Engineer: The target is bacterial guanylate kinase: MMPKGRLFIVSGPSGVGKSTLINRFLGEDDRSTFSISCTTRPKRPHEIEGKDYHFIDNDQFRDLVGWDHFLEWEEVHGYFYGTPAHEILHNLERGVDVVLDIDVKGALTIRQKCPRAYLIFIEPPSVDDLIRRLSLRGEQEIAKRMQRVREEMSKKDLFDCAIINDTLRSAYETFKSVISEARRQEHGKNNC

The starting antibody Fv, numbered sequentially along each chain, is: VH: EVKLEESGGGLVQPGGSMKLSCAASGFTFSRRYMDWVRQSPEKGLEWVAEITAKLFDYATNYAESVKGRFTISRDDSRSVVYLQMNNLKPEDTGIYYCTGAAMRYWGQGTTLTVSS VL: DIVLTQSPASLAVSLGQRATISCRASESLEGIFGSGLNWFQQKAGQPPKFLIYAASNLGSGVPARFSGSGSGTDFSLIIHPVEEDDTAVYFCQQFKSSPRTFGGGTKLEIK

Computed backbone of the complex, before any changes:
């Protein structure tokens, strides 16, 4: 019987470069797979069914929620997104690590169900510097920007680690190092 | 600990009405679908009705045999599911179970007898 | 509606032996996320108890002597070794499509 795989959950702001880091890791690593999410958002022309997402309709998504099929699910900008439990658990049981790209709220929801999961937060470079520069030039928008940054950063410390994506090369080496270290850790926790 | 507790069953004449209640605790009720399932010696286990969560506008679904006569509803603030049953027929006789979270959780059941 | 046919209708099994219960679906239960088939145990005077989901995955707290197998239209529940506490009726149930349907049940008795 092979040791169980581990769930690696990657979160961070849209556009921070999460998918680039993940895709490169999956292309080089032979011990992990990607968790393909479900969405009710219409497929875009460049996207591939069963690779980018499982594209399903609202009725199908509703049925899957009713059957408790998702580890987590959320509504985002009028569309639903869900993390299929069966595929993840199957891979973990057969000794394959699973990489999951979801938002912070979903990651924390899964943490409660899967204490063995390892949570990685990807940060943008110079967020504080950007806010500081804008502070010097615009008072009213500063408060809104500071609030958004504070909200994002307030949850960062709930993650097992944070990685600043300043350059792809540097961020990727850190990403690999974090996963390698997590793989060596004692598995004293239960579930997932 | 998850707990589902039905009430409201009893004896009723054909054509009558009855309302069942199911009190729930021990899980996040407002995000879970709830169902009614009934059981009789003649038909075994039979799904009756489903009510979804708030994000799906509490959409409902019914077995064809009860459509138009039964109404499932819920009150998330009280964590209760209801089944209003009208124009009852002898064929509706059985034990009615409240179930939740994809039938992972079941109540003890409440018995409905429709007889003249 | 998807019809689930269980066999046998009843069986008697000696303590410590293997019990095998079959469930046949009128159409495939395979979906994107595995097989849409659950198993339930119902002891006399009690509600059904959730046992197995997606054909082969044990529910929380279910003993390892229970197992499920199968795909497509043919599924099995296996109990090995059988214990006295296993006296019950066992039901399969599909969640592939609406309406949800149940098998007719299989009564297991321990000799």
């Amino acid at each position: 019987m092979m040791p169980k795989g581990r769930l690696f959950i990657v979160s961070g702001p849209s556009g921070v470069g999460k998918s680039t880091l993940i895709n490169r890791f999956l292309g080089e690593d032979d011990r992990s797979t990607f968790s393909i999410s479900c969405t009710t958002r219409p497929k875009r022309p460049h996207e591939i069914e069963g690779k980018d997402y499982h594209f399903i309709d609202n009725d199908q998504f509703r049925d899957l929620v009713g059957w408790d099929h998702f580890l987590e699910w959320e509504e985002v900008h009028g569309y639903f997104y869900g993390t299929p439990a069966h595929e993840i658990l199957h891979n973990l049981e057969r000794g394959v690590d699973v990489v999951l790209d979801i938002d912070v709220k979903g990651a924390l929801t899964i943490r409660q169900k899967c204490p063995r999961a390892y949570l990685i937060f990807i940060e943008p470079p110079s967020v504080d510097d950007l806010i500081r520069r804008l502070s010097l030039r615009g008072e009213q928008e500063i408060a809104k920007r500071m609030q958004r940054v504070r909200e994002e950063m307030s949850k960062k410390d709930l993650f097992d680690c944070a990685i600043i994506n300043d350059t792809l090369r540097s961020a990727y080496e850190t990403f690999k190092s974090v996963i390698s270290e997590a793989r060596r850790q004692e598995h004293g926790k239960n579930n997932c | 600990e998850v707990k589902l507790e039905e009430s409201g069953g009893g004896l009723v004449q054909p054509g009558g009405s009855m309302k069942l209640s199911c009190a729930a605790s021990g899980f996040t009720f407002s995000r879970r679908y709830m169902d009614w399932v009934r059981q009789s010696p003649e038909k075994g286990l039979e799904w009756v009705a489903e009510i979804t969560a708030k994000l799906f506008d509490y959409a409902t679904n019914y077995a064809e045999s009860v459509k138009g006569r039964f109404t499932i509803s819920r009150d998330d603030s009280r964590s209760v599911v209801y089944l209003q049953m009208n124009n009852l027929k002898p064929e509706d006789t059985g034990i009615y179970y409240c179930t939740g979270a994809a039938m992972r959780y079941w109540g003890q059941g409440t018995t409905l007898t429709v007889s003249s | 509606d998807i019809v689930l046919t269980q066999s046998p209708a009843s069986l008697a099994v000696s303590l410590g032996q293997r019990a095998t219960i079959s469930c046949r679906a009128s159409e495939s239960l395979e979906g994107i996320f595995g097989s849409g088939l659950n198993w339930f145990q119902q002891k006399a005077g009690q509600p059904p108890k959730f046992l197995i989901y997606a054909a082969s995955n044990l529910g929380s707290g279910v003993p390892a002597r229970f197992s499920g197998s199968g795909s497509g239209t043919d599924f099995s529940l296996i109990i090995h070794p059988v214990e006295e506490d296993d006296t019950a009726v066992y039901f399969c149930q599909q969640f592939k499509s609406s309406p949800r349907t149940f098998g007719g049940g299989t009564k297991l008795e321990i000799k």

Analyst: Every structure and outcome here is a computational prediction, and none comes from an assay.

Engineer: Heavy-chain R104, in CDR-H3, rests against target D68 and forms a salt bridge with it. True or false: R104K weakens predicted binding.

Analyst: False; it barely shifts. Lysine loses the packing but keeps the salt bridge, which may be enough here. The starting design remains the current lead.

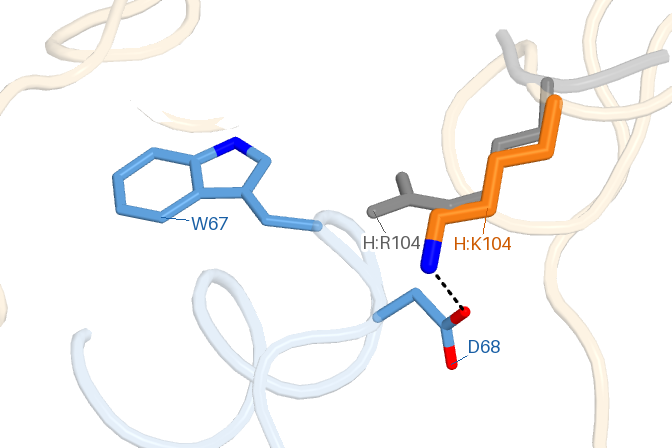
Heavy-chain R104K beside target W67 and D68, with the old side chain gray, the new one orange and target residues blue. Only one of the repeated predictions is pictured each time, with dashes for its possible hydrogen bonds; some don't hold up in repeat predictions, and the text doesn't count them.

Engineer: Light-chain R100, in CDR-L3, lies against target W67. Is predicted binding better after R100M, or not?

Analyst: It's worse. Methionine only grazes W67, and probably misses the attraction that arginine's flat, charged tip can have for an aromatic ring.

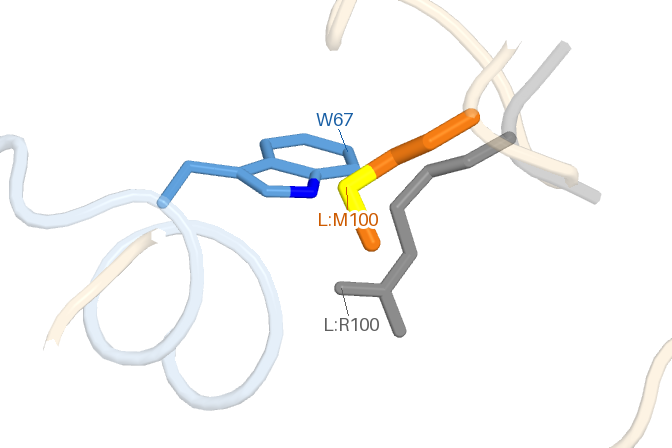
Light-chain R100M beside target W67.

Engineer: Heavy-chain Y33, in CDR-H1, hydrogen-bonds to the target's R62 backbone and covers helical R62, V65 and G66. What verdict would you give Y33G?

Analyst: Strongly unfavourable; predicted binding falls sharply. No reliable pose emerges. Glycine offers neither ring nor hydroxyl, so an anchor is probably gone.

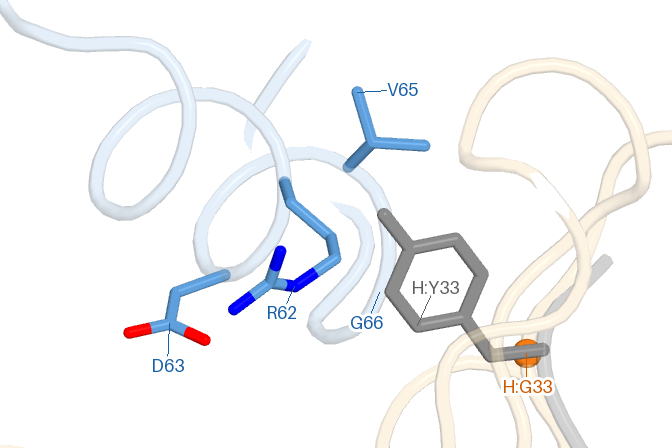
Heavy-chain Y33G beside target R62, D63, V65 and G66.

Engineer: Heavy-chain R31, also in CDR-H1, leans on target W73 and hydrogen-bonds to its backbone. Is R31Y enhancing, neutral or detrimental for predicted affinity?

Analyst: Detrimental. The pose is too uncertain to read contacts from, though a rigid, bulky ring may fit poorly there.

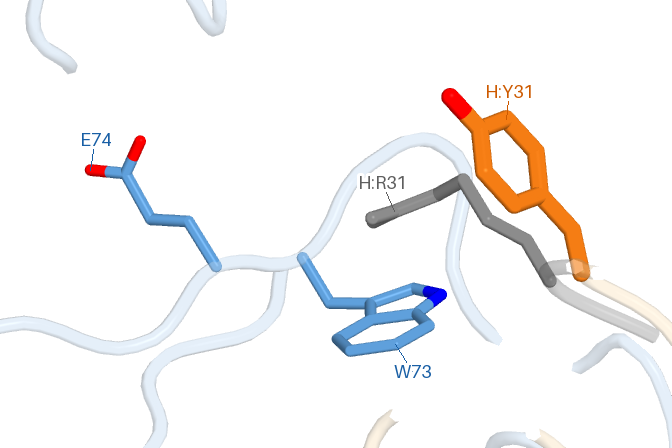
Heavy-chain R31Y beside target W73 and E74.

Engineer: Heavy-chain L55, in CDR-H2, touches target W73 as R31 does. Does heavy-chain R31E/L55A reduce predicted affinity?

Analyst: No, it seems to increase, and this becomes the current lead. E31 makes no lasting contact, while A55 still meets W73. A smaller side chain may let the loop settle closer, but neither substitution can be credited separately.

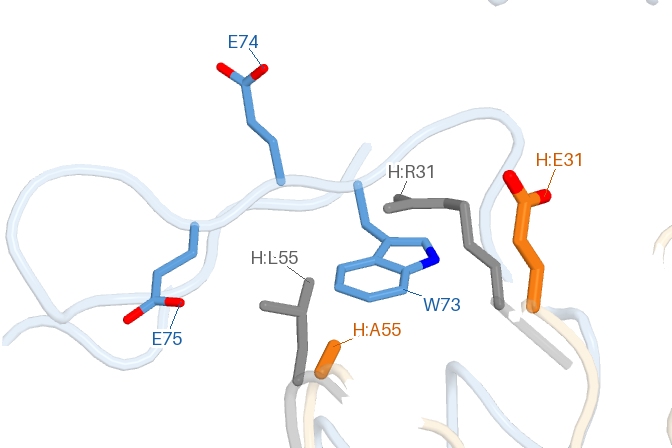
Heavy-chain R31E/L55A beside target W73, E74 and E75.

Engineer: Heavy-chain A102, in CDR-H3, and light-chain F95, in CDR-L3, both press on target W67. What is the expected effect of A102G/F95M?

Analyst: It is expected to diminish binding. G102 only brushes target G66, W67 and D68, while M95 stays on W67 and makes a backbone hydrogen bond to it. Among other shifts, heavy-chain R32 nears the like-charged target K113 and heavy-chain T52 leaves target R62. Either substitution could be responsible.

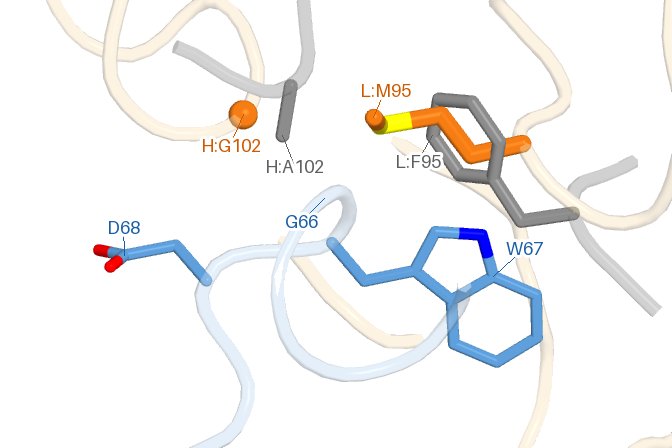
Heavy-chain A102G and light-chain F95M beside target G66, W67 and D68.

Engineer: In the current lead, heavy-chain R104 still pairs with target D68. True or false: R104K weakens predicted binding in this background.

Analyst: True. Lysine keeps the salt bridge, so the contacts don't explain the drop. A substitution tolerated in one design can cost something in another.

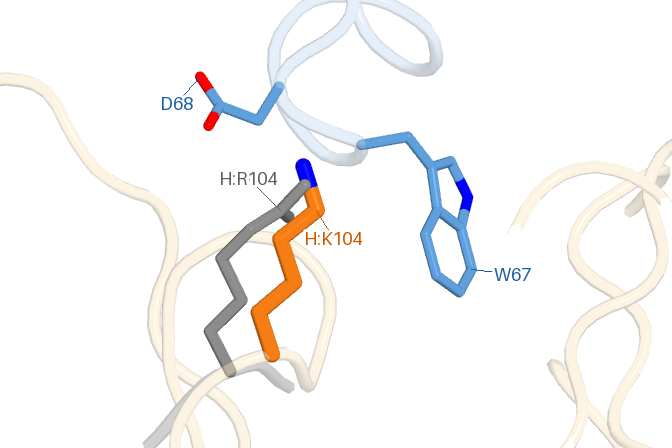
Heavy-chain R104K beside target W67 and D68.

Engineer: Heavy-chain R32, in CDR-H1, also forms a salt bridge with target D68. Is predicted binding better after R32V?

Analyst: No, worse. Valine is short and uncharged and holds no contact with the target, so the lost charge pair is the likely cause.

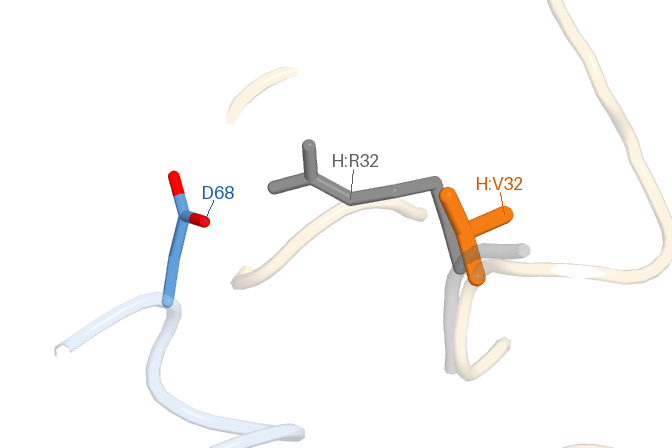
Heavy-chain R32V beside target D68.

Engineer: Light-chain N57, in CDR-L2, has no stable target contact, and light-chain F95 sits on target W67. What is your verdict on N57Q/F95R?

Analyst: Very unfavourable; predicted binding drops a long way. Q57 stays clear of the target, and R95 still meets W67. Putting a charge in place of a nonpolar ring is the likelier culprit, though the pair leaves that open.

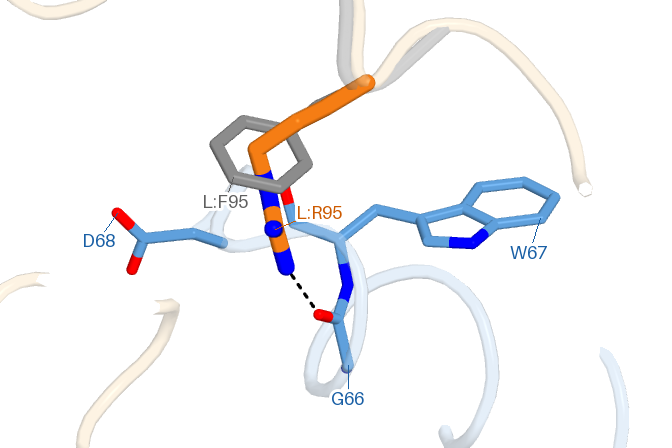
Light-chain F95R beside target G66, W67 and D68, with the old binder laid onto the new pose.

Engineer: Heavy-chain R32 pairs with target D68, and light-chain I32, in CDR-L1, touches target H54. How would you classify heavy-chain R32H with light-chain I32F?

Analyst: Detrimental, as modelled. F32 reaches target C38 as well as H54, but H32 scarcely meets D68. Histidine is shorter and mostly neutral, so the missing salt bridge may outweigh any added packing, in line with R32V.

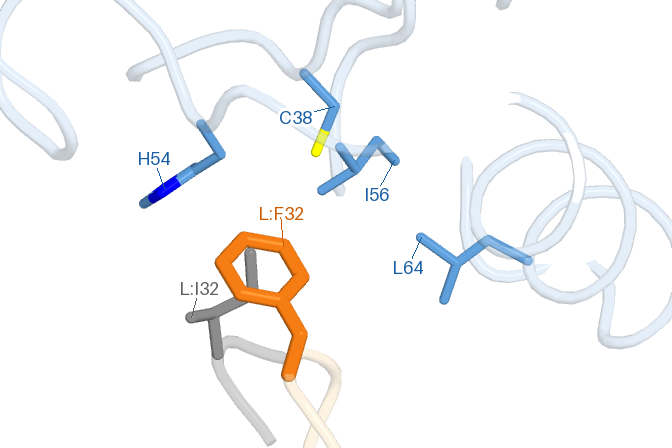
Light-chain I32F beside target C38, H54, I56 and L64.

Engineer: Heavy-chain A102 rests on target W67. Does A102G alone reduce predicted affinity?

Analyst: No, it seems to rise, making this the current lead. G102 forms a backbone-to-backbone hydrogen bond with target G66. Heavy-chain A101 now meets D68, and R104 bonds to the W67 backbone, although T52 leaves target R62 and R32 nears target K113. Removing the methyl probably lets CDR-H3 nestle against the helix end. This also points to light-chain F95M as the liability in the earlier pair.

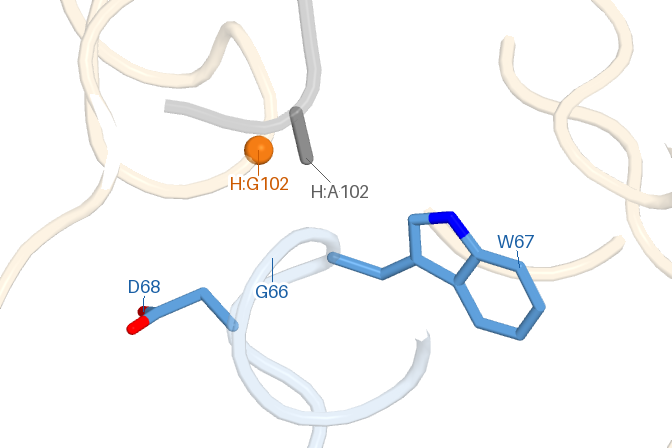
Heavy-chain A102G beside target G66, W67 and D68.

Engineer: Light-chain F95 still lies against target W67. Briefly, what should we expect from F95L?

Analyst: Much weaker predicted binding. Leucine touches W67, but heavy-chain A101 and R104 stop packing on D68, and R104 trades its W67 hydrogen bond for a D68 salt bridge. Given the methionine and arginine results, this position seems to need an aromatic ring, beyond mere hydrophobicity.

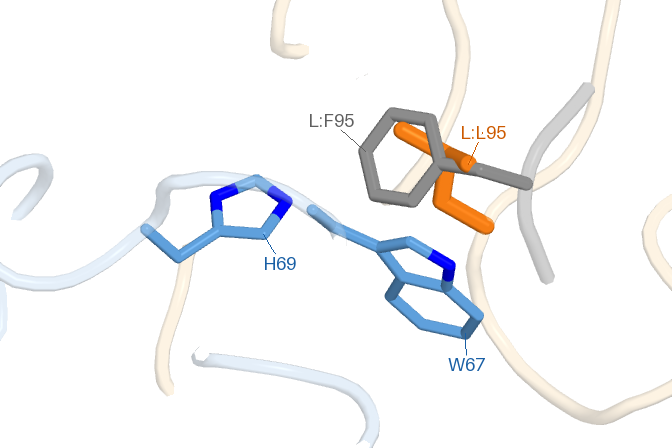
Light-chain F95L beside target W67 and H69.

Engineer: Heavy-chain E31 skims target V65 and W73, heavy-chain A101 touches D68, and light-chain G31 and G36, in CDR-L1, make no firm contact. True or false: heavy-chain E31R/A101I with light-chain G31A/G36V weakens predicted binding.

Analyst: False, it strengthens, and all four carry into the current lead. R31 regains its packing and hydrogen bond at W73, I101 lies on D68, and A31 and V36 both reach W67. Heavy-chain R104 adds a D68 salt bridge and light-chain I32 meets L64, while the G102 hydrogen bond and light-chain contacts with target H69 go. A fuller nonpolar lining around W67 plausibly helps, but no single substitution can claim the gain.

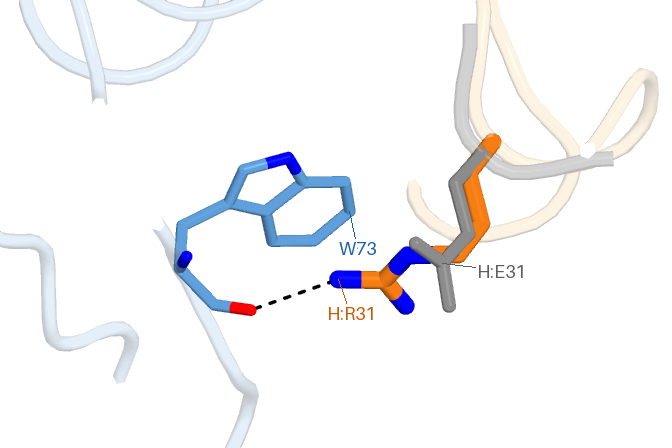
Heavy-chain E31R beside target W73.

Engineer: Heavy-chain T28, in CDR-H1, has no persistent contact, while R104 packs and pairs with target D68 and bonds to the W67 backbone. Is predicted binding better after heavy-chain T28D/R104K?

Analyst: Not better; about the same, so the current lead stands. D28 stays off the target. K104 loses the hydrogen bond but keeps both D68 contacts, and heavy-chain Y33 gains packing on R62. Retaining the positive charge probably limits the cost.

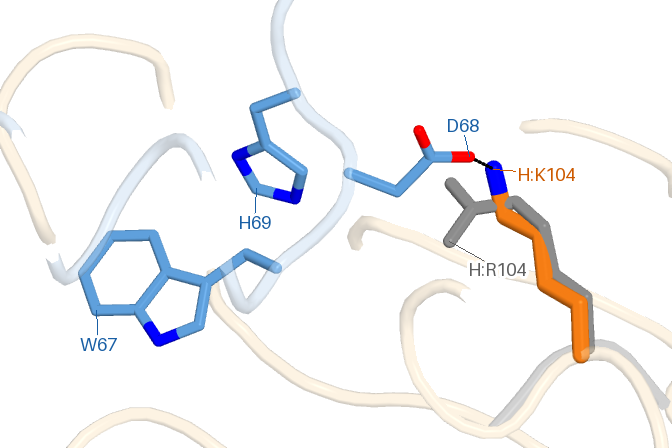
Heavy-chain R104K beside target W67, D68 and H69.

Engineer: Starting from those same arginine contacts, what is the verdict on heavy-chain R104N?

Analyst: Unfavourable; predicted binding goes down. Asparagine hardly reaches D68, and heavy-chain A55 loses contact with target F80. This position apparently needs length and charge, which lysine at least preserves.

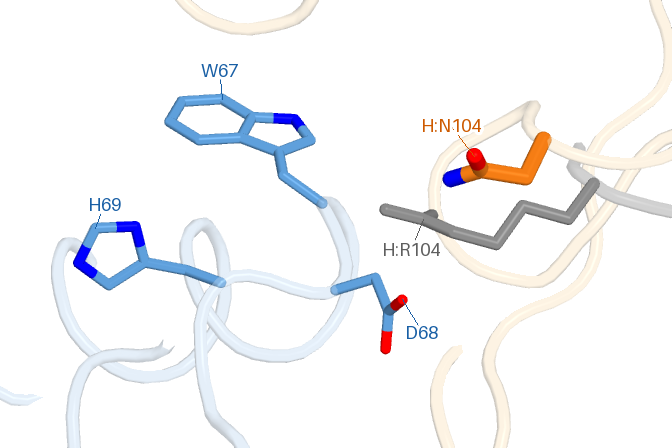
Heavy-chain R104N beside target W67, D68 and H69.

Engineer: Light-chain I32 now sits against target L64. Is I32L enhancing, neutral or detrimental?

Analyst: Roughly neutral in the prediction, so it isn't kept. Leucine only brushes target I56 and L64, suggesting that a snug fit matters little here.

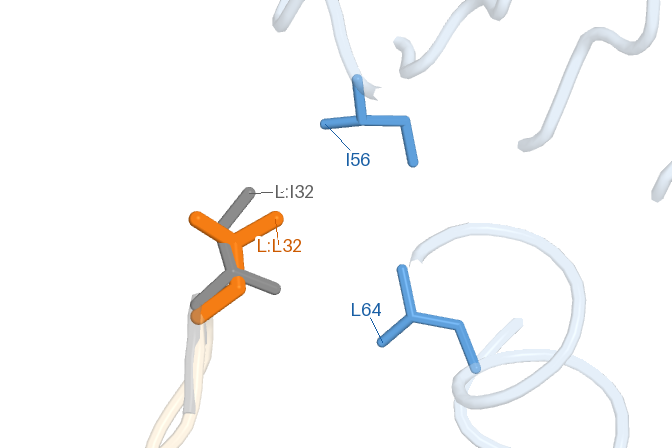
Light-chain I32L beside target I56 and L64.

Engineer: Light-chain Y53, a framework residue, lightly touches target H69 and L89. Does Y53L reduce predicted affinity?

Analyst: Yes, it seems to decrease. Leucine loses touch with the target, and CDR-L1 contacts rearrange: A31 leaves W67 and I32 leaves L64, while F33 picks up H69 and H86. The tyrosine may help position that loop.

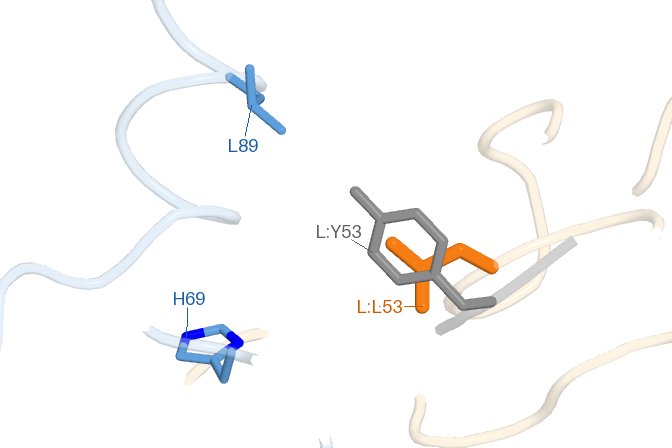
Light-chain Y53L beside target H69 and L89.

Engineer: Which design comes out best overall?

Analyst: The one carrying heavy-chain L55A/A101I/A102G and light-chain G31A/G36V, with heavy-chain R31 restored. Its predicted binding is far better than the start's, with moderate confidence in the interface.

Its sequence is: VH: EVKLEESGGGLVQPGGSMKLSCAASGFTFSRRYMDWVRQSPEKGLEWVAEITAKAFDYATNYAESVKGRFTISRDDSRSVVYLQMNNLKPEDTGIYYCTGIGMRYWGQGTTLTVSS VL: DIVLTQSPASLAVSLGQRATISCRASESLEAIFGSVLNWFQQKAGQPPKFLIYAASNLGSGVPARFSGSGSGTDFSLIIHPVEEDDTAVYFCQQFKSSPRTFGGGTKLEIK

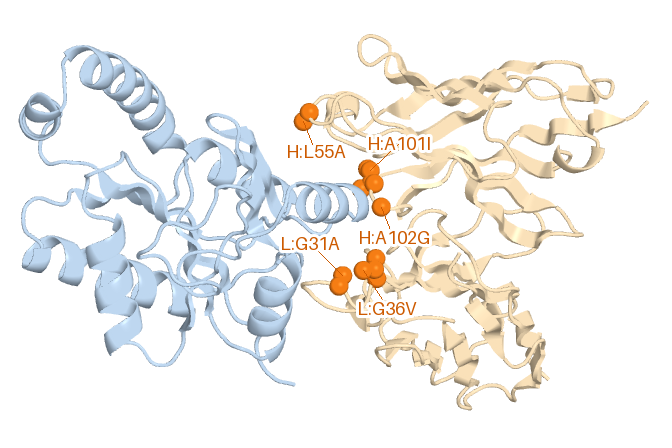
The whole final complex, with the target pale blue, the binder pale orange and side chains that differ from the start as orange spheres.

Engineer: What does this target want from a binder?

Analyst: The predictions favor surrounding target W67 with an aromatic ring at light-chain 95 and arginine at light-chain 100. Small nonpolar residues at light-chain 31 and 36 join them in the best design, though their separate worth is untested. Target D68 favors long, positive side chains at heavy-chain 32 and 104, with arginine safer than lysine at 104. Glycine at heavy-chain 102 appears to let that loop sit close.

Heavy-chain Y33 covers the target's R62 to G66 stretch, and heavy-chain R31, A55 and F56 gather around W73. Light-chain F33 spans target C38, H54, L64 and P84, although neither it nor F56 is varied here.

The predictions argue against replacing the rings of heavy-chain Y33 or light-chain F95 and Y53, removing the positive charges facing D68, or putting tyrosine at heavy-chain 31 or methionine at light-chain 100.